Designing a nanobody against NSFL1 cofactor p47

The target is NSFL1 cofactor p47: MCSILFSTAPQVLNTSSPAQQAENEAKASSSILINEAEPTTNIQIRLADGGRLVQKFNHSHRISDIRLFIVDARPAMAATSFVLMTTFPNKELADENQTLKEANLLNAVIVQRLT

The starting nanobody, numbered sequentially along its chain: EVQLVESGGGLVQPGGSLRLSCAASGRTDSLGVMAWFRQAPGQEREFVAGIYWHNGRTLYADSVRGRFTNSRDNSKNTLYLQMNSLRAEDTAVYYCAAAEPGRSFRGFVPSSFKYWGQGTLVTVSS

Folding the sequences together gives this model.
């Protein structure tokens, strides 16, 4: 039970040029404030449009920070319904106020699924 | 139980400004995500601006980005929407909404929000 259950071609999401998309992704990365004195982790994010991003977070960042990162990287997603899923097991991350450590998401792969 | 009360709507000329307020009362220790939606006659509610309460990060619909600013006052549990450079298409009833923390949040769509205010009318007309 893996990403095949979530694989559909993105249909509504990508309205940006490649240059604008790269700028948005750089802005998203710079908006994540890392405290290097505290534990960090890398999260792989598989976007609904097929994009794949890897971003560093603190263990104390929350799942909502991943959603914010996605919206910064893809601004059209702000008003689009989607959930964040793990990939093994396939599970919806419903409580986005949890920290990455509390949710057992250290070094995880997170999938954006349109709903 | 959270109650939301909007205020600050009114009539304004194109190019003008208004500031909306949304006062939250009740169990405000459970606020997580708040947003402004709007509804024009004959239309569905559409997302305008959102805020994550814990870190103050804001998001905007493309149609208002650069013109509207979402902000909060934690001491008063109040969400503000500063609306500048108003246009006729901004005419709508503006609603404040709050999601419950720890509940499934699917983005800034109406179904994600449990608590809603009564709305405040904004009319932009010459």
């Amino acid at each position: 039970m893996c990403s095949i259950l979530f694989s559909t071609a993105p249909q509504v999401l990508n309205t940006s040029s490649p240059a604008q998309q790269a700028e948005n992704e750089a802005k998203a990365s710079s908006s994540i404030l890392i405290n290097e004195a505290e534990p960090t982790t890398n999260i792989q994010i598989r976007l609904a449009d097929g994009g794949r991003l890897v971003q560093k977070f603190n263990h104390s960042h929350r799942i909502s920070d991943i959603r914010l990162f996605i919206v910064d990287a893809r601004p059209a997603m702000a008003a689009t319904s989607f959930v964040l899923m793990t990939t093994f097991p396939n599970k919806e991350l419903a409580d986005e106020n949890q920290t990455l450590k509390e949710a057992n998401l250290l070094n995880a792969v997170i999938v954006q699924r349109l709903t | 139980e959270v109650q939301l009360v909007e205020s600050g709507g009114g009539l304004v000329q194109p190019g003008g400004s208004l500031r909306l307020s949304c006062a939250a009362s009740g169990r405000t220790d459970s606020l997580g995500v708040m947003a402004w939606f709007r509804q024009a006659p004959g239309q569905e509610r559409e997302f305008v601006a959102g805020i994550y309460w814990h870190n103050g990060r804001t998001l905007y619909a493309d149609s208002v980005r650069g013109r509207f600013t979402n902000s909060r006052d934690n001491s008063k549990n109040t969400l503000y929407l500063q609306m500048n450079s108003l246009r006729a298409e901004d005419t709508a009833v503006y609603y404040c909404a709050a999601a419950e923390p720890g509940r499934s949040f699917r983005g800034f769509v109406p179904s994600s929000f449990k608590y809603w205010g009564q709305g405040t009318l904004v009319t932009v007309s010459s």

All structures and outcomes here are computed rather than measured, so each statement about binding is a prediction from a modeled interface.

Problem: What happens when the binder's CDR2 changes from Y to R at position 52?

Solution: The change is predicted to impair binding severely. Y52 rests against target S64 and L68, but with arginine the model cannot place the binder reliably. A flexible, charged chain is probably a poor substitute for a ring on this helix.

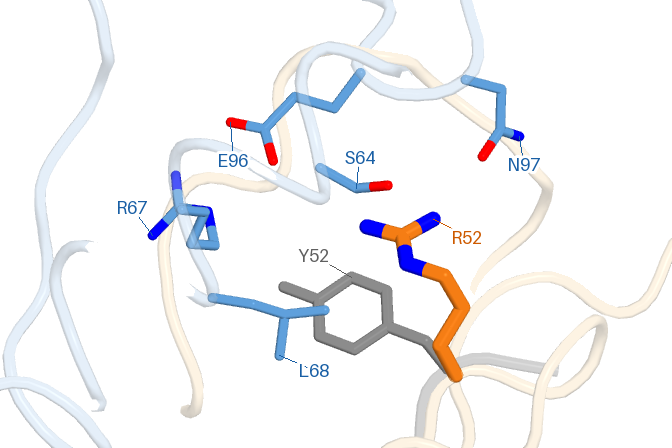
Y to R at position 52, overlaid on the earlier pose, with the old side chain gray, the new one orange, and target S64, R67 and L68 among the blue residues. Dashes in these pictures mark polar contacts in a single prediction; the text counts only contacts that most of the models share.

Problem: How does S to R at position 104, in CDR3, fare?

Solution: It ranks better and becomes the baseline. Serine's hydrogen bond to target E92 is lost and the arginine only brushes target A94, but binder R106 gains a backbone hydrogen bond to target R67. The benefit may come from how the loop settles.

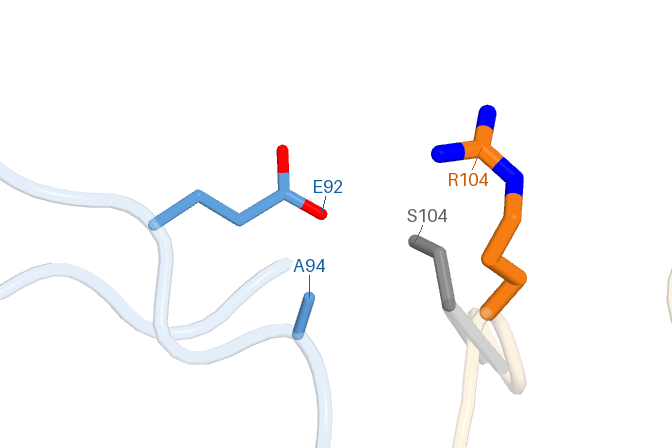
S to R at position 104, with target E92 and A94.

Problem: What about Y to G at position 52?

Solution: By the model, this variant is far less likely to bind. Glycine removes the ring that lies on target L68, and no dependable binding arrangement emerges. Since both a long replacement and a tiny one fare badly, the ring's shape seems to matter.

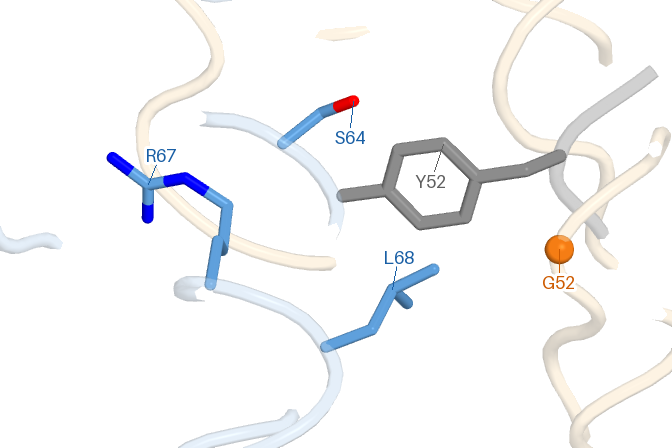
Y to G at position 52, with target S64, R67 and L68.

Problem: What does R to K at position 57, in CDR2, do?

Solution: It ranks far worse. R57 lies against target L68 and forms a salt bridge with target D72. Lysine keeps the L68 contact but trades the bridge for a hydrogen bond to the backbone of target S31, and binder R106 loses its bond to target R67. Positive charge alone apparently cannot replace arginine's reach and broad tip.

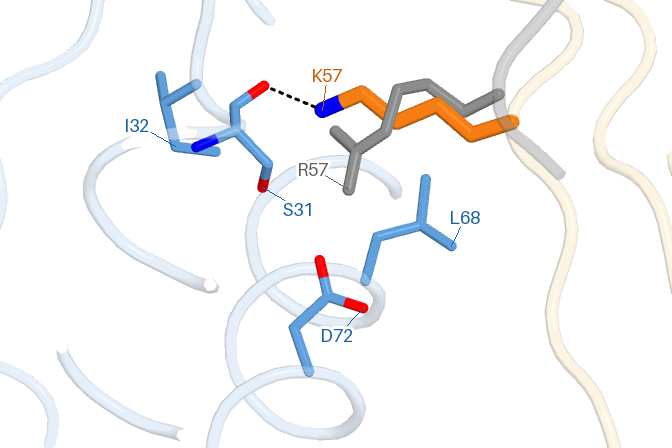
R to K at position 57, with target S31, L68 and D72.

Problem: How does the design respond to F to V at position 108, in CDR3?

Solution: The change is predicted to be damaging. F108 sits against target A78, and their backbones share a hydrogen bond. Valine loses that bond and only grazes target A78 and A79, perhaps because its short, branched side chain seats the loop differently.

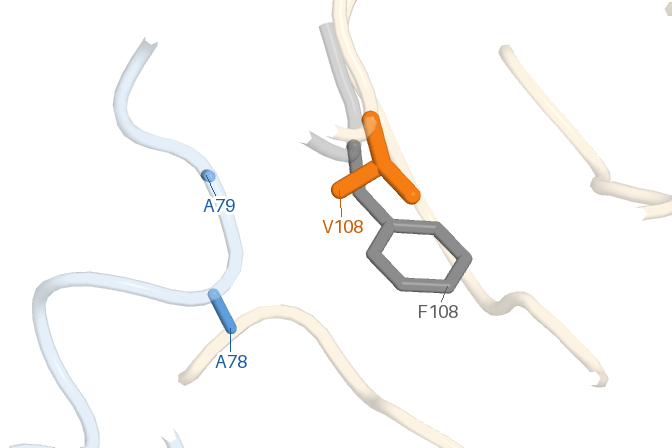
F to V at position 108, with target A78 and A79.

Problem: Where does R to Y at position 57 rank?

Solution: It ranks far worse than the baseline, and the model finds no reliable placement for it. An uncharged tyrosine cannot reproduce arginine's salt bridge with target D72, which is a plausible cause.

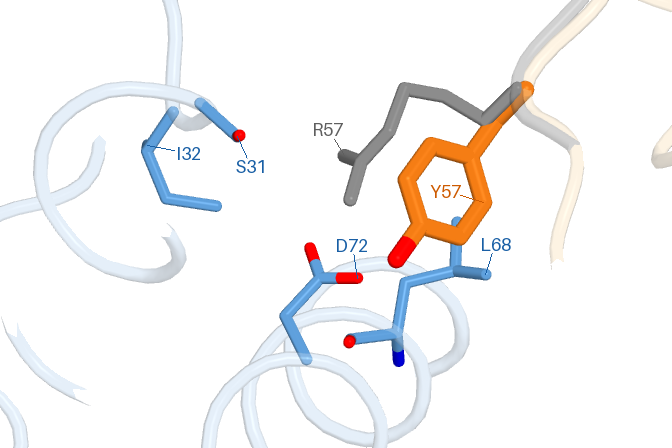
R to Y at position 57, overlaid on the earlier pose, with target L68 and D72.

Problem: What comes of pairing G to F at position 32, in CDR1, with R to K at position 106, in CDR3?

Solution: The pair is predicted to improve binding, and both changes join the baseline. Where glycine has no stable contact, F32 nestles against target S64, E96 and N97. K106 keeps the backbone bond with target F82 and the contact with target V83, but gives up arginine's salt bridge to target E92 and its bond to target R67.

Elsewhere, binder P101 meets target N97, and binder G102 and F105 gain backbone hydrogen bonds to target D95 and A94, respectively. Binder F108 loses its bond with target A78. The new contacts seem to outweigh the losses, but neither change can be credited alone.

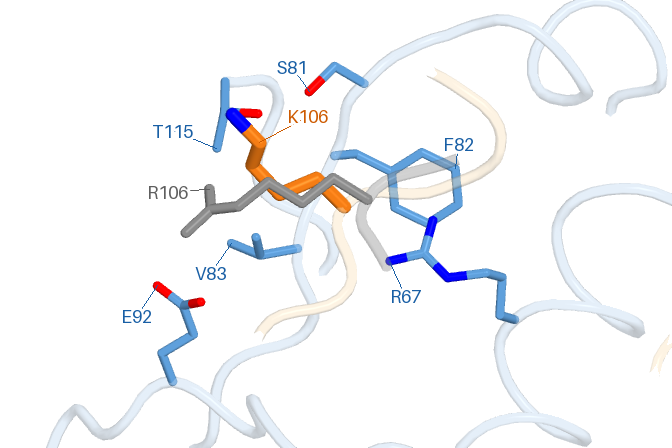
R to K at position 106, with target R67, F82, V83 and E92.

Problem: What is the effect of R to K at position 103, in CDR3?

Solution: It is predicted to be tolerated, with no real gain, so the baseline stays. Arginine only skims target A94 and D95, and lysine skims just A94, as suits a peripheral position. Binder R104 comes near the like-charged target R113 and binder F105 leaves target E96, without evident cost.

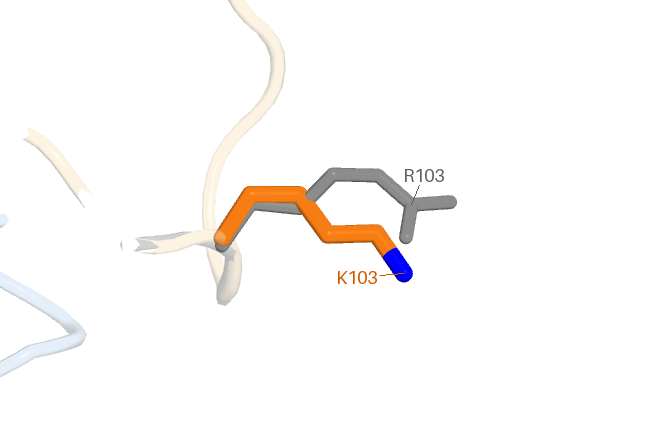
R to K at position 103, with no target residue near enough to draw.

Problem: What follows from H to Y at position 54, in CDR2?

Solution: This design is far more likely to bind, by the model, and becomes the baseline. Histidine leans only on target R62. Tyrosine keeps that contact and also lies against target S64 and D65, hydrogen bonding to both. Its longer ring, tipped with a hydroxyl, appears well suited to this polar end of the helix.

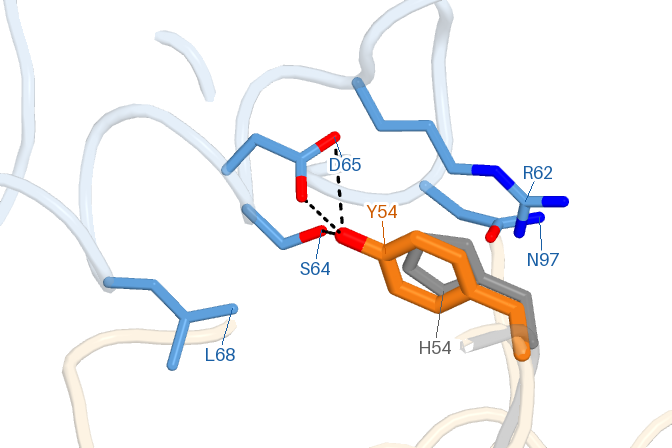
H to Y at position 54, with target R62, S64 and D65.

Problem: How does L to V at position 59, in CDR2, compare?

Solution: It ranks about the same and is not kept. Leucine touches target V71 and A78, while the shorter valine reaches only A78. The V71 contact therefore looks dispensable.

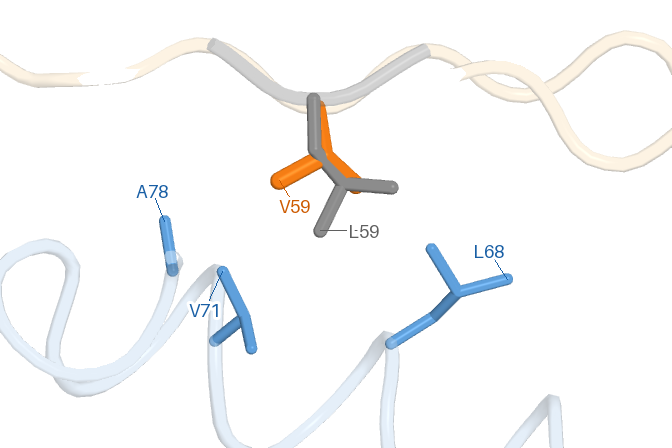
L to V at position 59, with target L68, V71 and A78.

Problem: What does the model make of R to I at position 104?

Solution: It predicts impaired binding. In the current baseline, R104 lies along target E92 and A94 and forms a salt bridge with E92. Isoleucine keeps only A94, while binder F105 loses its backbone bond with target A94 and its contact with target E96. Serine and arginine can each offer E92 a polar partner, which may be what isoleucine lacks.

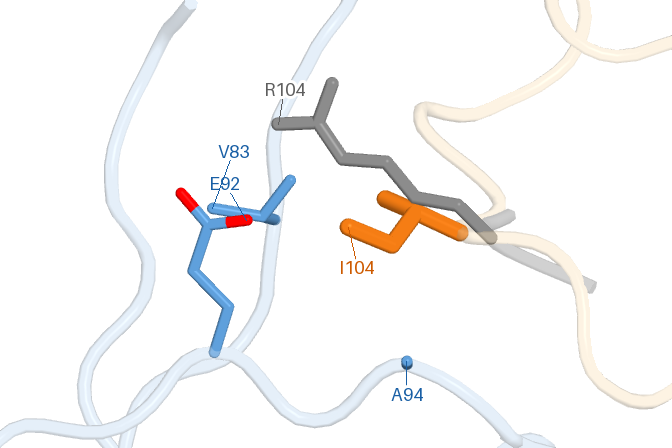
R to I at position 104, with target V83, E92 and A94.

Problem: And G to L at position 107, in CDR3?

Solution: This step is predicted to be highly damaging. Glycine lightly touches target R67 and F82, whereas leucine finds no lasting contact. Binder F108 settles onto target A78, A79 and T80, the binder's framework residue F47 loses A78 and A79, and binder Y54 no longer rests on target S64. Glycine probably permits a loop shape that leucine disrupts.

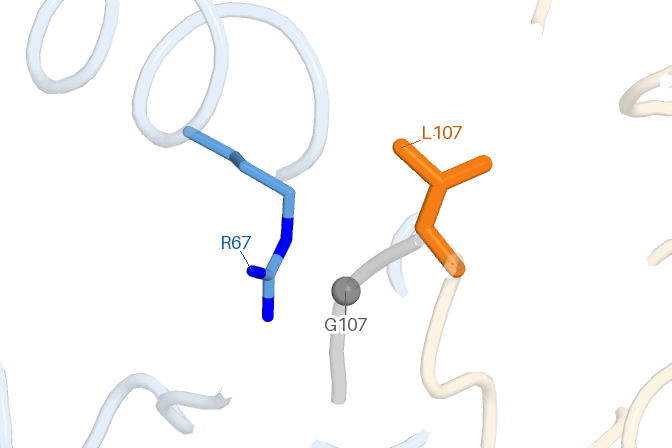
G to L at position 107, with target R67.

Problem: What if L to V at position 59 comes with P to E at position 101, in CDR3?

Solution: Predicted binding is essentially unchanged, and neither change is kept. Valine again holds target A78 without V71, and glutamate meets target N97 as proline does. Binder F105 loses its contact with target E96. Touching N97 does not seem to require proline's ring.

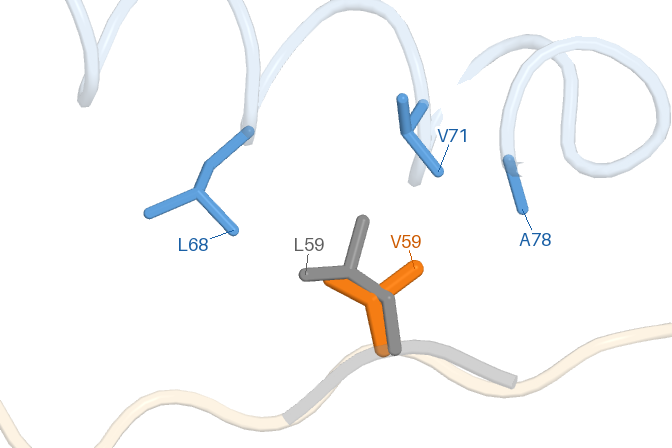
L to V at position 59, with target L68, V71 and A78.

Problem: How does F to L at position 32 turn out?

Solution: The variant is less likely to bind, by the model. Phenylalanine sits firmly against target S64, E96 and N97, while leucine only just reaches them. Both are hydrophobic, so the broad, flat ring is probably what counts.

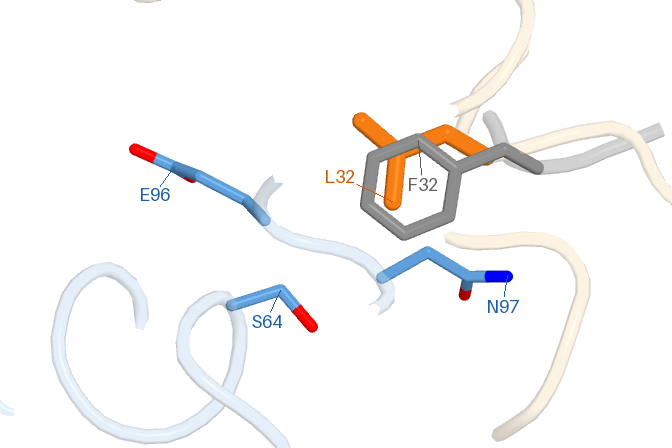
F to L at position 32, with target S64, E96 and N97.

Problem: What happens with R to E at position 57 plus G to T at position 102, in CDR3?

Solution: The pair ranks far worse, with no trustworthy placement on the target. Glutamate would put a negative charge near target D72, arginine's salt bridge partner. Threonine might disturb the backbone bond from G102 to target D95. Either or both could be responsible.

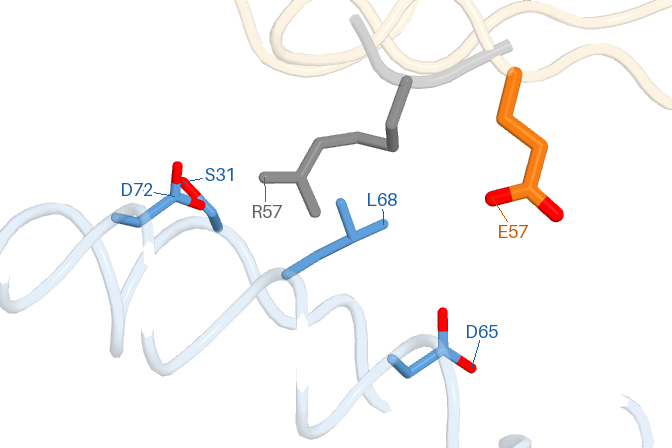
R to E at position 57, with target D65, L68 and D72.

Problem: What do A to L at position 99 and F to M at position 113, both in CDR3, do together?

Solution: They are predicted to be neutral, and the baseline stands. Neither position makes a stable contact with the target, before or after. Binder K106 gains a backbone bond to target R67, while binder F105 loses its bond with target A94 and its contact with target E96. These shifts may offset each other.

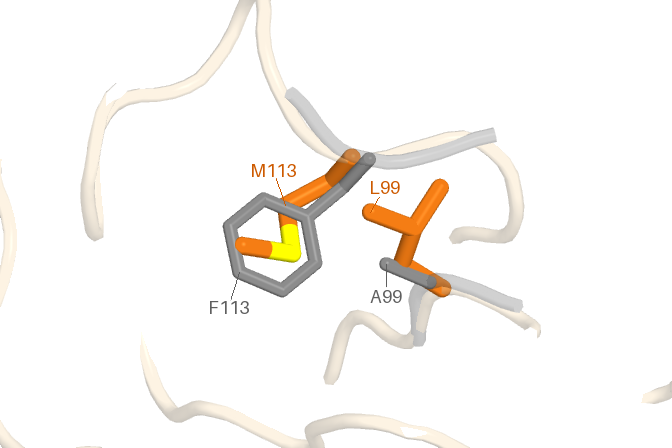
A to L at position 99 and F to M at position 113, with no target residue near enough to draw.

Problem: How does Y to Q at position 54 fare?

Solution: It is predicted to impair binding. Tyrosine covers target R62, S64 and D65 and hydrogen bonds to S64 and D65, but glutamine holds none of them steadily. Polarity seems insufficient without a rigid ring to position it.

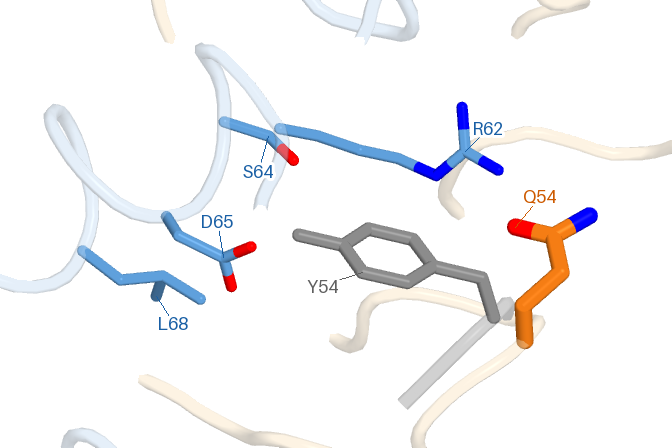
Y to Q at position 54, with target R62, S64 and D65.

The best design carries G to F at position 32, H to Y at position 54, S to R at position 104 and R to K at position 106. It ranks far better than the start, and the model is confident in its interface.

Its sequence: EVQLVESGGGLVQPGGSLRLSCAASGRTDSLFVMAWFRQAPGQEREFVAGIYWYNGRTLYADSVRGRFTNSRDNSKNTLYLQMNSLRAEDTAVYYCAAAEPGRRFKGFVPSSFKYWGQGTLVTVSS

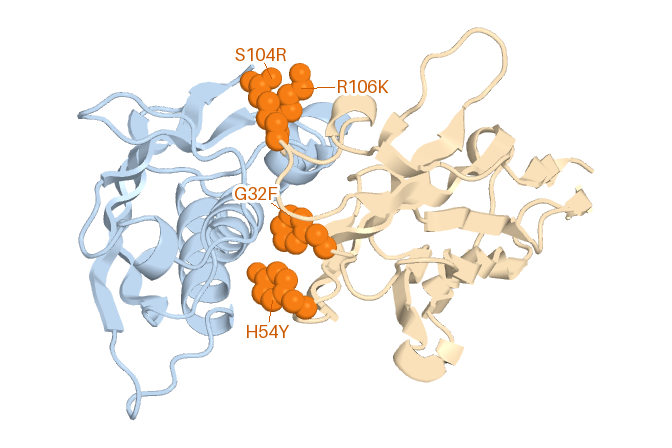
The final complex, with the target pale blue, the binder pale orange and the side chains that differ from the start as orange spheres.

The predictions favor a binder whose CDR2 fits closely along the target's helix from S64 to D72. That means tyrosine at 52 against target S64 and L68, tyrosine at 54 hydrogen bonding to target S64 and D65, and arginine at 57 pairing with target D72. In CDR1, they favor an aromatic ring at 32 over target S64, E96 and N97.

In CDR3, they favor arginine at 104 beside target E92 and glycine at 107, in a loop where binder G102, F105 and K106 make backbone hydrogen bonds to the target. Binder positions 59, 99, 101, 103 and 113 accept the changes tried, without predicted gain. The changes to avoid, by the model, are removing the rings at 32, 52, 54 or 108, putting isoleucine at 104, adding bulk at 107, and replacing R57, even with lysine.